# Minibinder design review: RNA pyrophosphohydrolase

The target was RNA pyrophosphohydrolase from Alphaproteobacteria.

Target sequence: MSRKDSKRRPYRLGVGAVLFDRRGRVLVARRLDTPGEAWQLPQGGLDADESPRRAVQRELAEEIGTASARIVGEIRRWLAYDLPPALAARSWGGRYRGQKQKWFALRFTGRDADIRLDADADPEFGAWKWARLEELPNLIVAFKRPVYRALVMEFRRFAKPAKTSRRRSPQSSEPGRIAGARANPRARQKMRPDPRLRGEGARPKPNRASRVKPRRPKR

Starting binder: RRRWSARERRRRRDERQLDALLEMYMELKEELKESGGDDPEIARRAKEIFQAILQLIAEMSKDE

The predicted pose of the binder on its target:
């Protein structure tokens, strides 16, 4: 295919998600179906007549099993790249000159246990984790591409803990009739809605929450 | 709201796999160019990814 023919074709439209947890870390997932170890942000193509905002929620559901996320930002422009003509001619039936993607920042509103990389017999991802935004250059093979630089620059403002209301004083939690500990005052002192929730999902290798078992990749 | 069939789920997964491989290939080609075209490890990786792309494309064509 000549370069000229490729340039007359449209771009394939896609979306990507920078999904932040409450601590400002970003979800990445490791693919099992590419050579080498490849971490990636959730991303995929638009369906016909699908808006980018709907597509990014759908891709989260398809790739990590949950769409519990609220969009908090987007890069206003589409980020595009052309494919070399030989690959453009052979990829996706030769219909596209390259891709362009709309990127969103989202805040995760679920729990880490909701993230599931459940697989068919040939799973797509084998692990996921929360990573700091500045770690992405070391995790994502394609980091030097301009899109990732744009993501870091424009979305770094979300890479900090979500603001939580300061909890009220424990005064409202007194007591306890039972004088003292007994009344389990602690049970009511909670007011710690912060991530102490213990579930800190960024646990390294917590993959168990994903439970992608299948492990048995067939050919 | 859709419950994709197993075939449709595989098609969507293949599309994302192709997307990822293409992105990796583009980066490796750029790195190879920046190294003057001579880094044998980058070249080997780029060739490996290119072959994976061709294989995936062939497999996706059979599902058409």
């Amino acid at each position: 295919m000549s370069r000229k023919d490729s340039k007359r074709r449209p771009y394939r439209l896609g979306v990507g998600a920078v999904l932040f947890d409450r601590r400002g870390r970003v979800l990445v997932a490791r693919r099992l179906d590419t050579p080498g170890e490849a971490w990636q942000l959730p991303q995929g193509g638009l369906d016909a007549d699908e808006s980018p905002r709907r597509a990014v929620q759908r891709e989260l559901a398809e790739e990590i099993g949950t769409a519990s996320a609220r969009i908090v930002g987007e890069i206003r422009r589409w980020l595009a790249y052309d494919l070399p003509p030989a690959l453009a001619a052979r990829s996706w039936g030769g219909r596209y000159r390259g891709q362009k993607q709309k990127w969103f920042a989202l805040r995760f509103t679920g729990r880490d246990a909701d993230i599931r990389l459940d697989a068919d017999a040939d799973p797509e991802f084998g692990a996921w984790k929360w990573a700091r935004l500045e770690e992405l250059p070391n995790l994502i093979v394609a980091f030097k591409r301009p899109v990732y630089r744009a993501l870091v620059m424009e979305f770094r403002r979300f890479a900090k803990p979500a603001k939580t209301s300061r909890r009220r004083s424990p005064q409202s939690s007194e007591p306890g009739r039972i004088a003292g500990a007994r009344a389990n005052p602690r049970a009511r002192q909670k007011m710690r809605p912060d991530p102490r929730l213990r579930g800190e999902g960024a646990r390294p290798k917590p993959n168990r929450a994903s439970r992608v078992k299948p492990r048995r990749p067939k050919r | 709201r859709r419950r994709w069939s197993a075939r449709e789920r595989r098609r969507r997964r293949d599309e994302r796999q192709l997307d990822a491989l293409l992105e990796m290939y583009m980066e490796l080609k750029e790195e190879l160019k920046e190294s003057g075209g001579d880094d044998p490890e980058i070249a080997r990786r780029a060739k490996e990814i290119f072959q994976a792309i061709l294989q995936l494309i062939a497999e996706m064509s059979k599902d058409e």

All structures and outcomes here were computed, and none was measured experimentally.

## The acidic patch and outlying contacts

In step 1, grafting R16K/E27Y/F50G onto the starting binder left its predicted grip about the same, so the start remained the current lead. On helix 1, K16 kept arginine's salt bridges to target E59, E62, E63 and E124, while Y27 traded target A142 for V141, K144 and R145. On helix 2, G50 gave up target L87. The pose shifted, and gains may have offset losses.

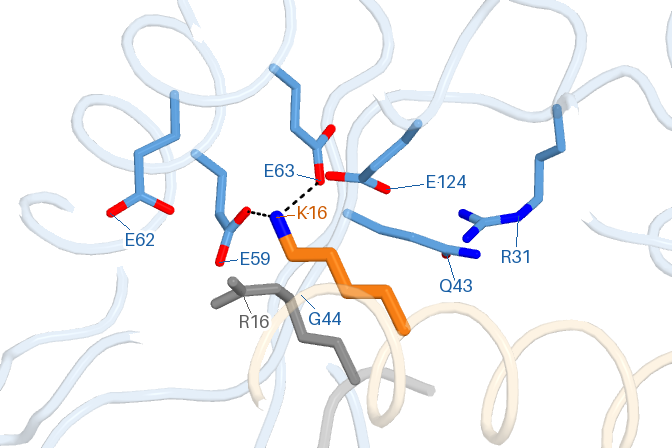
R16K near target E59, E62, E63 and E124, with the old side chain gray, the new one orange and target residues blue. Only one of the repeated predictions is pictured each time, with dashes for its possible hydrogen bonds; some don't hold up in repeat predictions, and the text doesn't count them.

The step 2 sequence, containing R13H/E15Y/L21H, was predicted to bind far more loosely and was dropped. Binder R13 and E15 had formed salt bridges with target D120 and R12, respectively, and L21 had rested against target T34. Losing those charge pairs may have mattered, but the variant could not be placed reliably.

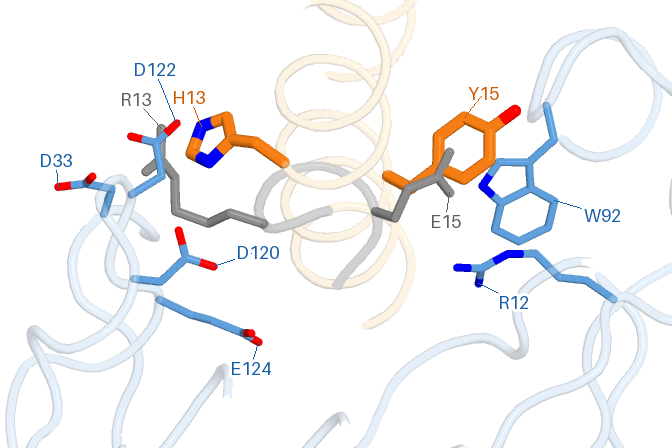
R13H and E15Y with target R12, W92, D120, D122 and E124.

In step 3, M24L/E48Q/I49S left the modelled hold roughly as it was and was not kept. Binder M24 had touched target T34, A38 and V141; L24 met P35 instead. Helix 2 positions 48 and 49 both let go of target P35, suggesting that their packing was dispensable or compensated.

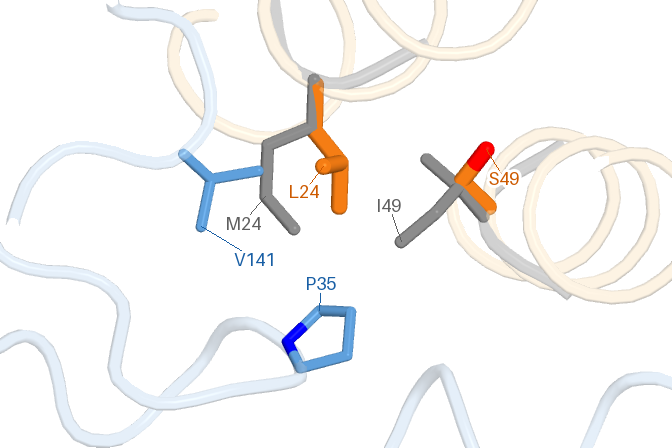
M24L and I49S near target P35 and V141, with the old binder overlaid on the new pose.

The R9A/E31R mutations of step 4 spared predicted affinity but were not adopted. Alanine removed binder R9's salt bridge to target D120, and position 31 lost a glancing contact with target K144. Neither interaction appeared essential.

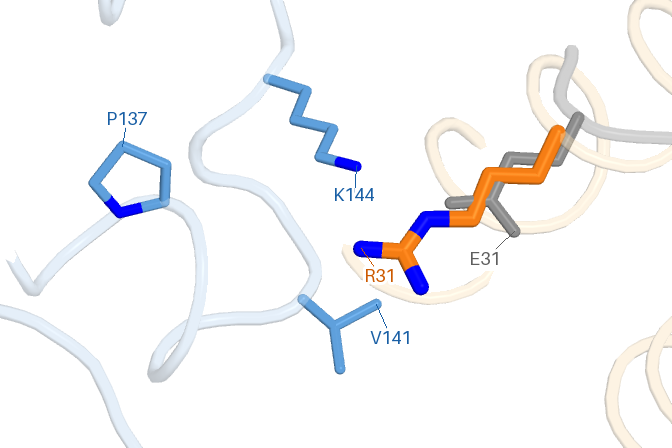
E31R near target P137, V141 and K144.

## The middle of helix 1

The step 5 mutant, Q17R/D19V/E31I, was expected to bind far less avidly than the current lead and was discarded. Binder D19 had paired with target R12 and hydrogen-bonded to Q99; valine, capable of neither, lay against target W92. In the shifted pose, position 17 lost target D33, I31 made no lasting contact, and the binder's R9 and R12 each lost a salt bridge.

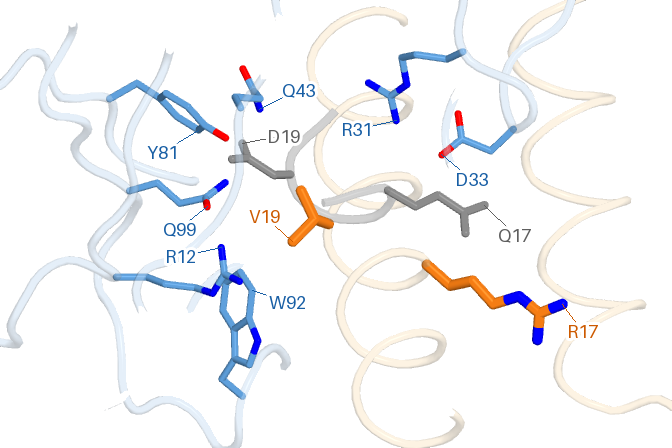
D19V and Q17R with target R12, D33, W92 and Q99.

With L22Q/E34R in step 6, predicted binding deteriorated sharply, and the current lead stood. Binder L22 had nestled among target L83, L87 and W92. As the pose moved, Q22 lost L83 and hydrogen-bonded to target S91, while the previously unengaged position 34 brought a positive charge near target R145. Either a polar group in a hydrophobic patch or charge repulsion could have been responsible.

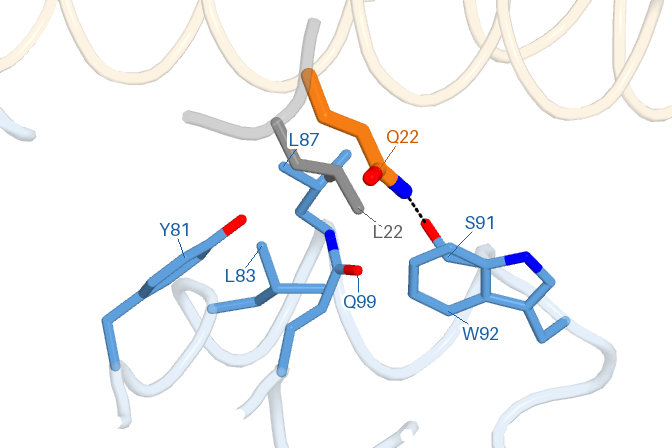
L22Q among target L83, L87, S91 and W92.

Adding L21Q/E23Y in step 7 greatly loosened the computed grip, and neither mutation was retained. Binder L21 had contacted target T34, while E23 had sat against target A142, R145 and Y148, hydrogen-bonding to the last. Tyrosine may have been too bulky there, though no dependable pose emerged to show it.

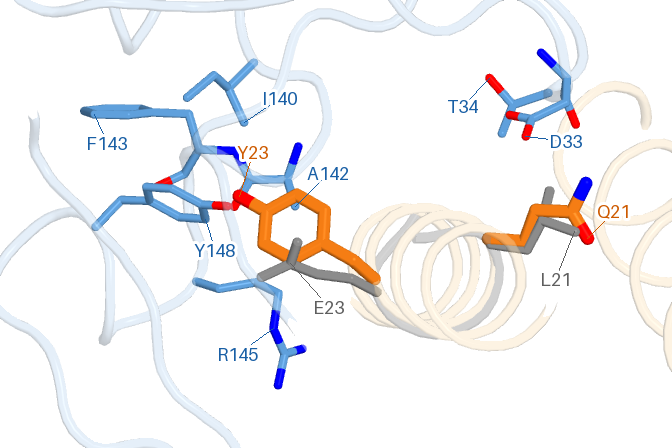
E23Y and L21Q overlaid on the earlier pose, near target T34, A142, R145 and Y148.

The sequence carrying Q17V/L22Y, in step 8, was modelled as binding much more loosely and was set aside. Its placement was uncertain. Valine's side chain could not reproduce binder Q17's hydrogen bond to the target D33 backbone, and tyrosine may have crowded the hydrophobic patch that L22 had occupied.

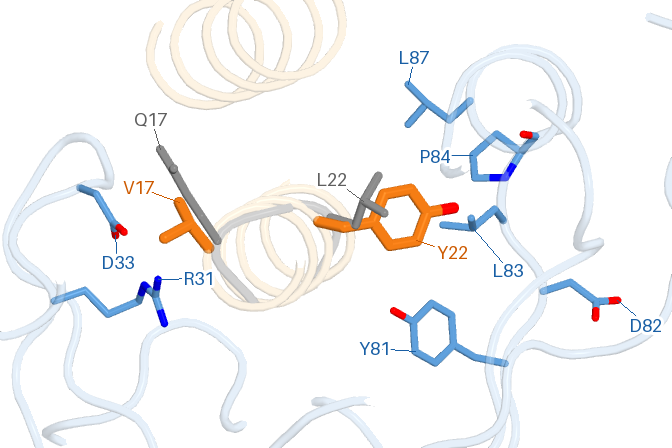
L22Y and Q17V overlaid on the earlier pose, near target D33, Y81, L83 and L87.

## The polar contacts of helix 1

In step 9, R16M/E27L/E48K left the predicted hold far looser and was rejected. The original residues had contacted the target's glutamate cluster, A142 and P35, respectively; the variant gave no trustworthy pose. Since positions 27 and 48 had tolerated other mutations, removing the charge at 16 seemed the likeliest cause, though it was not isolated.

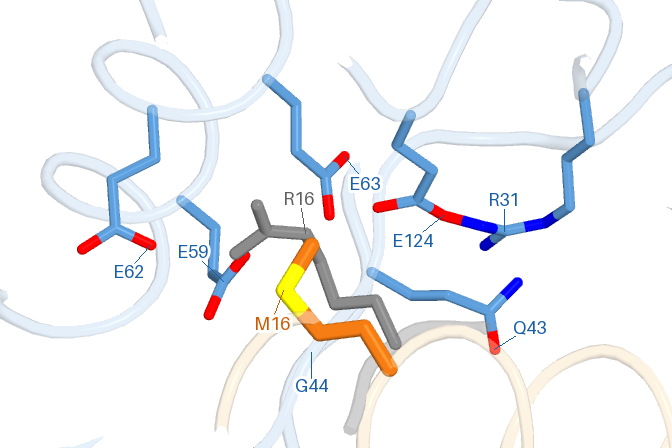
R16M with target E59, E62, E63 and E124.

The R12H/R13F mutations of step 10 severely compromised predicted affinity and went no further. Binder R12 had bridged to target D47 and E62, whereas histidine only grazed E62. F13 lay against target D122 and E124 without arginine's salt bridge to D120 or hydrogen bond to the D122 backbone. Packing apparently could not replace charge on this acidic surface.

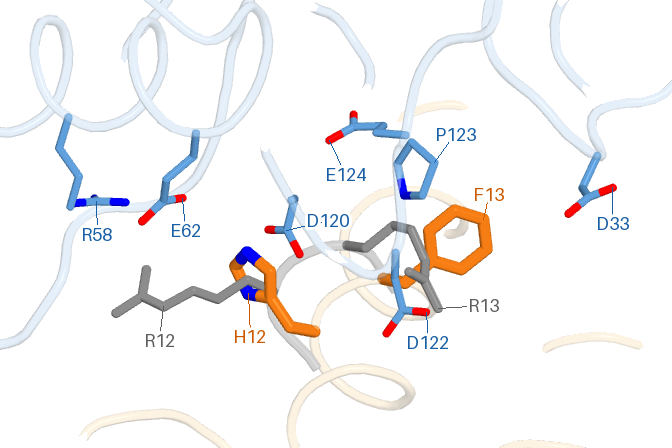
R13F and R12H with target E62, D120, D122 and E124.

The E15G/M24E mutant of step 11 was expected to bind less avidly than the current lead, which stayed. Glycine removed the salt bridge to target R12, E24 merely brushed target G36 and A38, and the pose shifted. Glycine's poor helix propensity and the charge replacing methionine's nonpolar packing may both have contributed.

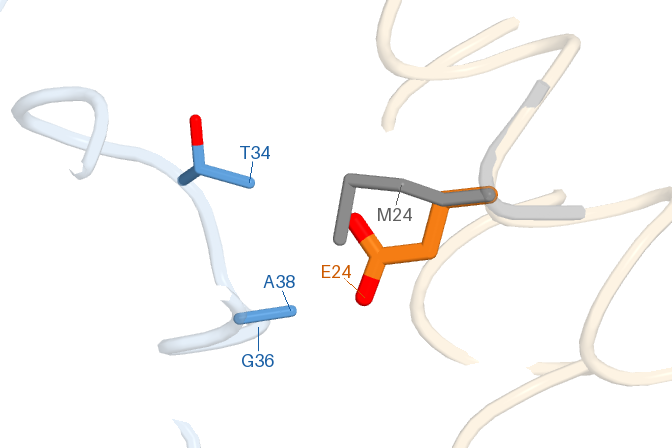
M24E near target T34, G36 and A38, with the old binder overlaid on the new pose.

With Q17R/D19T/K47R in step 12, predicted binding improved, and this variant became the current lead. R17 preserved the contacts with target D33, T19 lost the salt bridge to target R12 but kept the Q99 hydrogen bond, and position 47 stayed off the interface. Binder E23 gained packing against target Y81 and F143, and E27 bonded to the F143 backbone. Step 5 had also included Q17R, so the contrast hinted that hydrogen bonding at 19 mattered, although the accompanying mutations differed too.

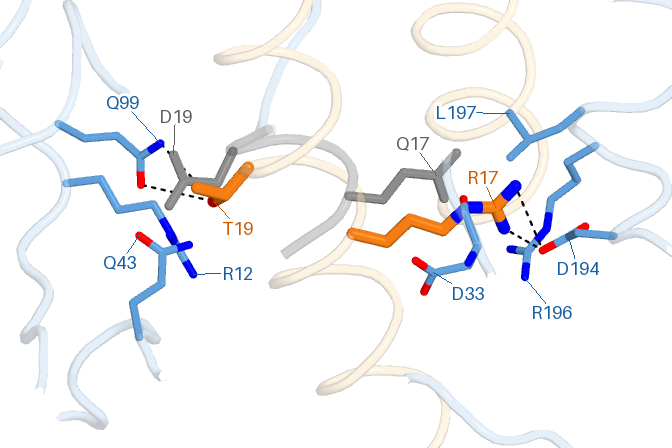
D19T and Q17R with target R12, D33, Q43 and Q99.

## Helix 2 and the neighboring face of helix 1

Grafting F50Y/S61E onto that lead in step 13 improved its modelled grip, and both mutations were carried forward. Y50 lay against target L87 as phenylalanine had, and the formerly unengaged position 61 just reached target R90. The pose shifted, and binder L54 lost its packing against R90. Attraction between E61 and R90 was plausible, but the contacts did not clearly explain the gain.

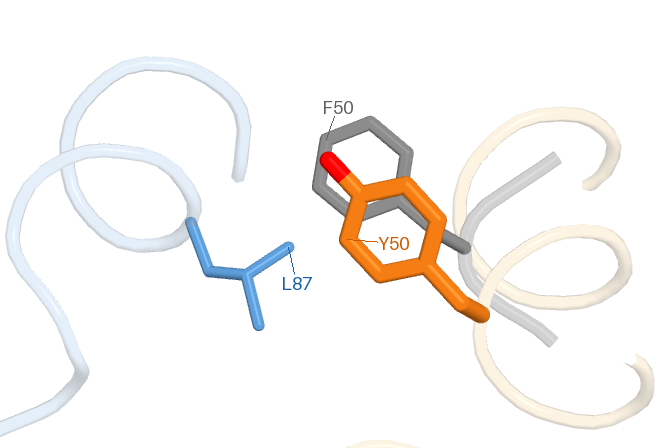
F50Y beside target L87.

The step 14 sequence, containing R3Q/R16K/L54Q, was predicted to bind more loosely and was not kept. K16 retained salt bridges to target E59, E62 and E63, but lost the one to E124 and arginine's contacts with Q43 and G44. Position 3 remained unengaged, position 54 still skimmed target R90, and binder W4 lost its hydrogen bond to target E62. Lysine had been tolerated in step 1, so any cost probably depended on the pose or companion mutations.

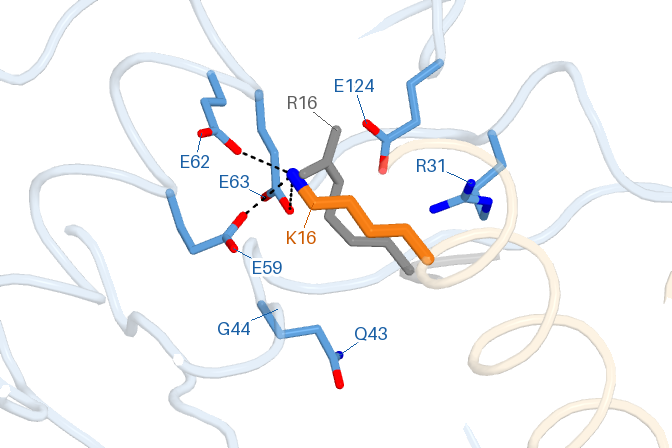
R16K with target Q43, G44, E59, E62, E63 and E124.

In step 15, R17Y/E23W/M24V left the computed hold far looser than the current lead's and was dropped. Y17 exchanged target D33 for R31, and V24 lost target A38, scarcely reaching V141. In a shifted pose, W23 pressed against target Y81, Q101 and V147 without glutamate's hydrogen bonds to Y81 and Y148. As in step 7, an aromatic residue at 23 was a plausible but unproven cause.

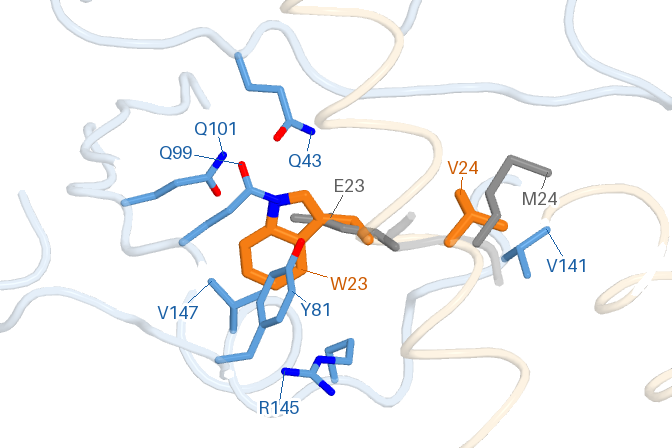
E23W and M24V with target Y81, Q101, V141 and V147.

## The interface as a whole

The best design came from step 13, carried Q17R/D19T/K47R/F50Y/S61E, and had a confidently predicted interface.

Final binder: RRRWSARERRRRRDERRLTALLEMYMELKEELKESGGDDPEIARRAREIYQAILQLIAEMEKDE

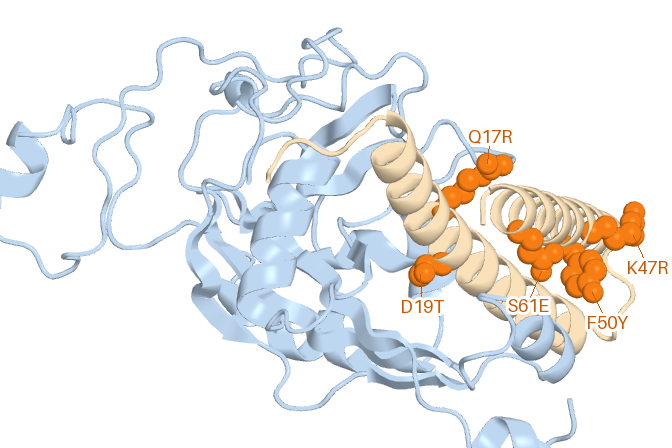
The final complex, with the target pale blue, the binder pale orange and side chains differing from the start as orange spheres.

The predictions favored an interface carried mainly by helix 1, although mutations always came in groups, so individual preferences remained inferences. Binder positions 12, 13 and especially 16 called for positive charge, preferably arginine, against the target's acidic patch. Leucine suited position 22, among target L83, L87 and W92. Position 19 favored a small hydrogen-bonding side chain for target Q99, position 23 glutamate for target Y81 and Y148, and position 17 a donor for the target D33 backbone. Helix 2 appeared more permissive, with Y50 and E61 favored together.

The predictions disfavored combinations that removed the charges at 12 and 13 or at 16, or that introduced glycine or tyrosine at 15, valine at 19, polar residues at 21, glutamine or tyrosine at 22, large aromatics at 23, or glutamate at 24.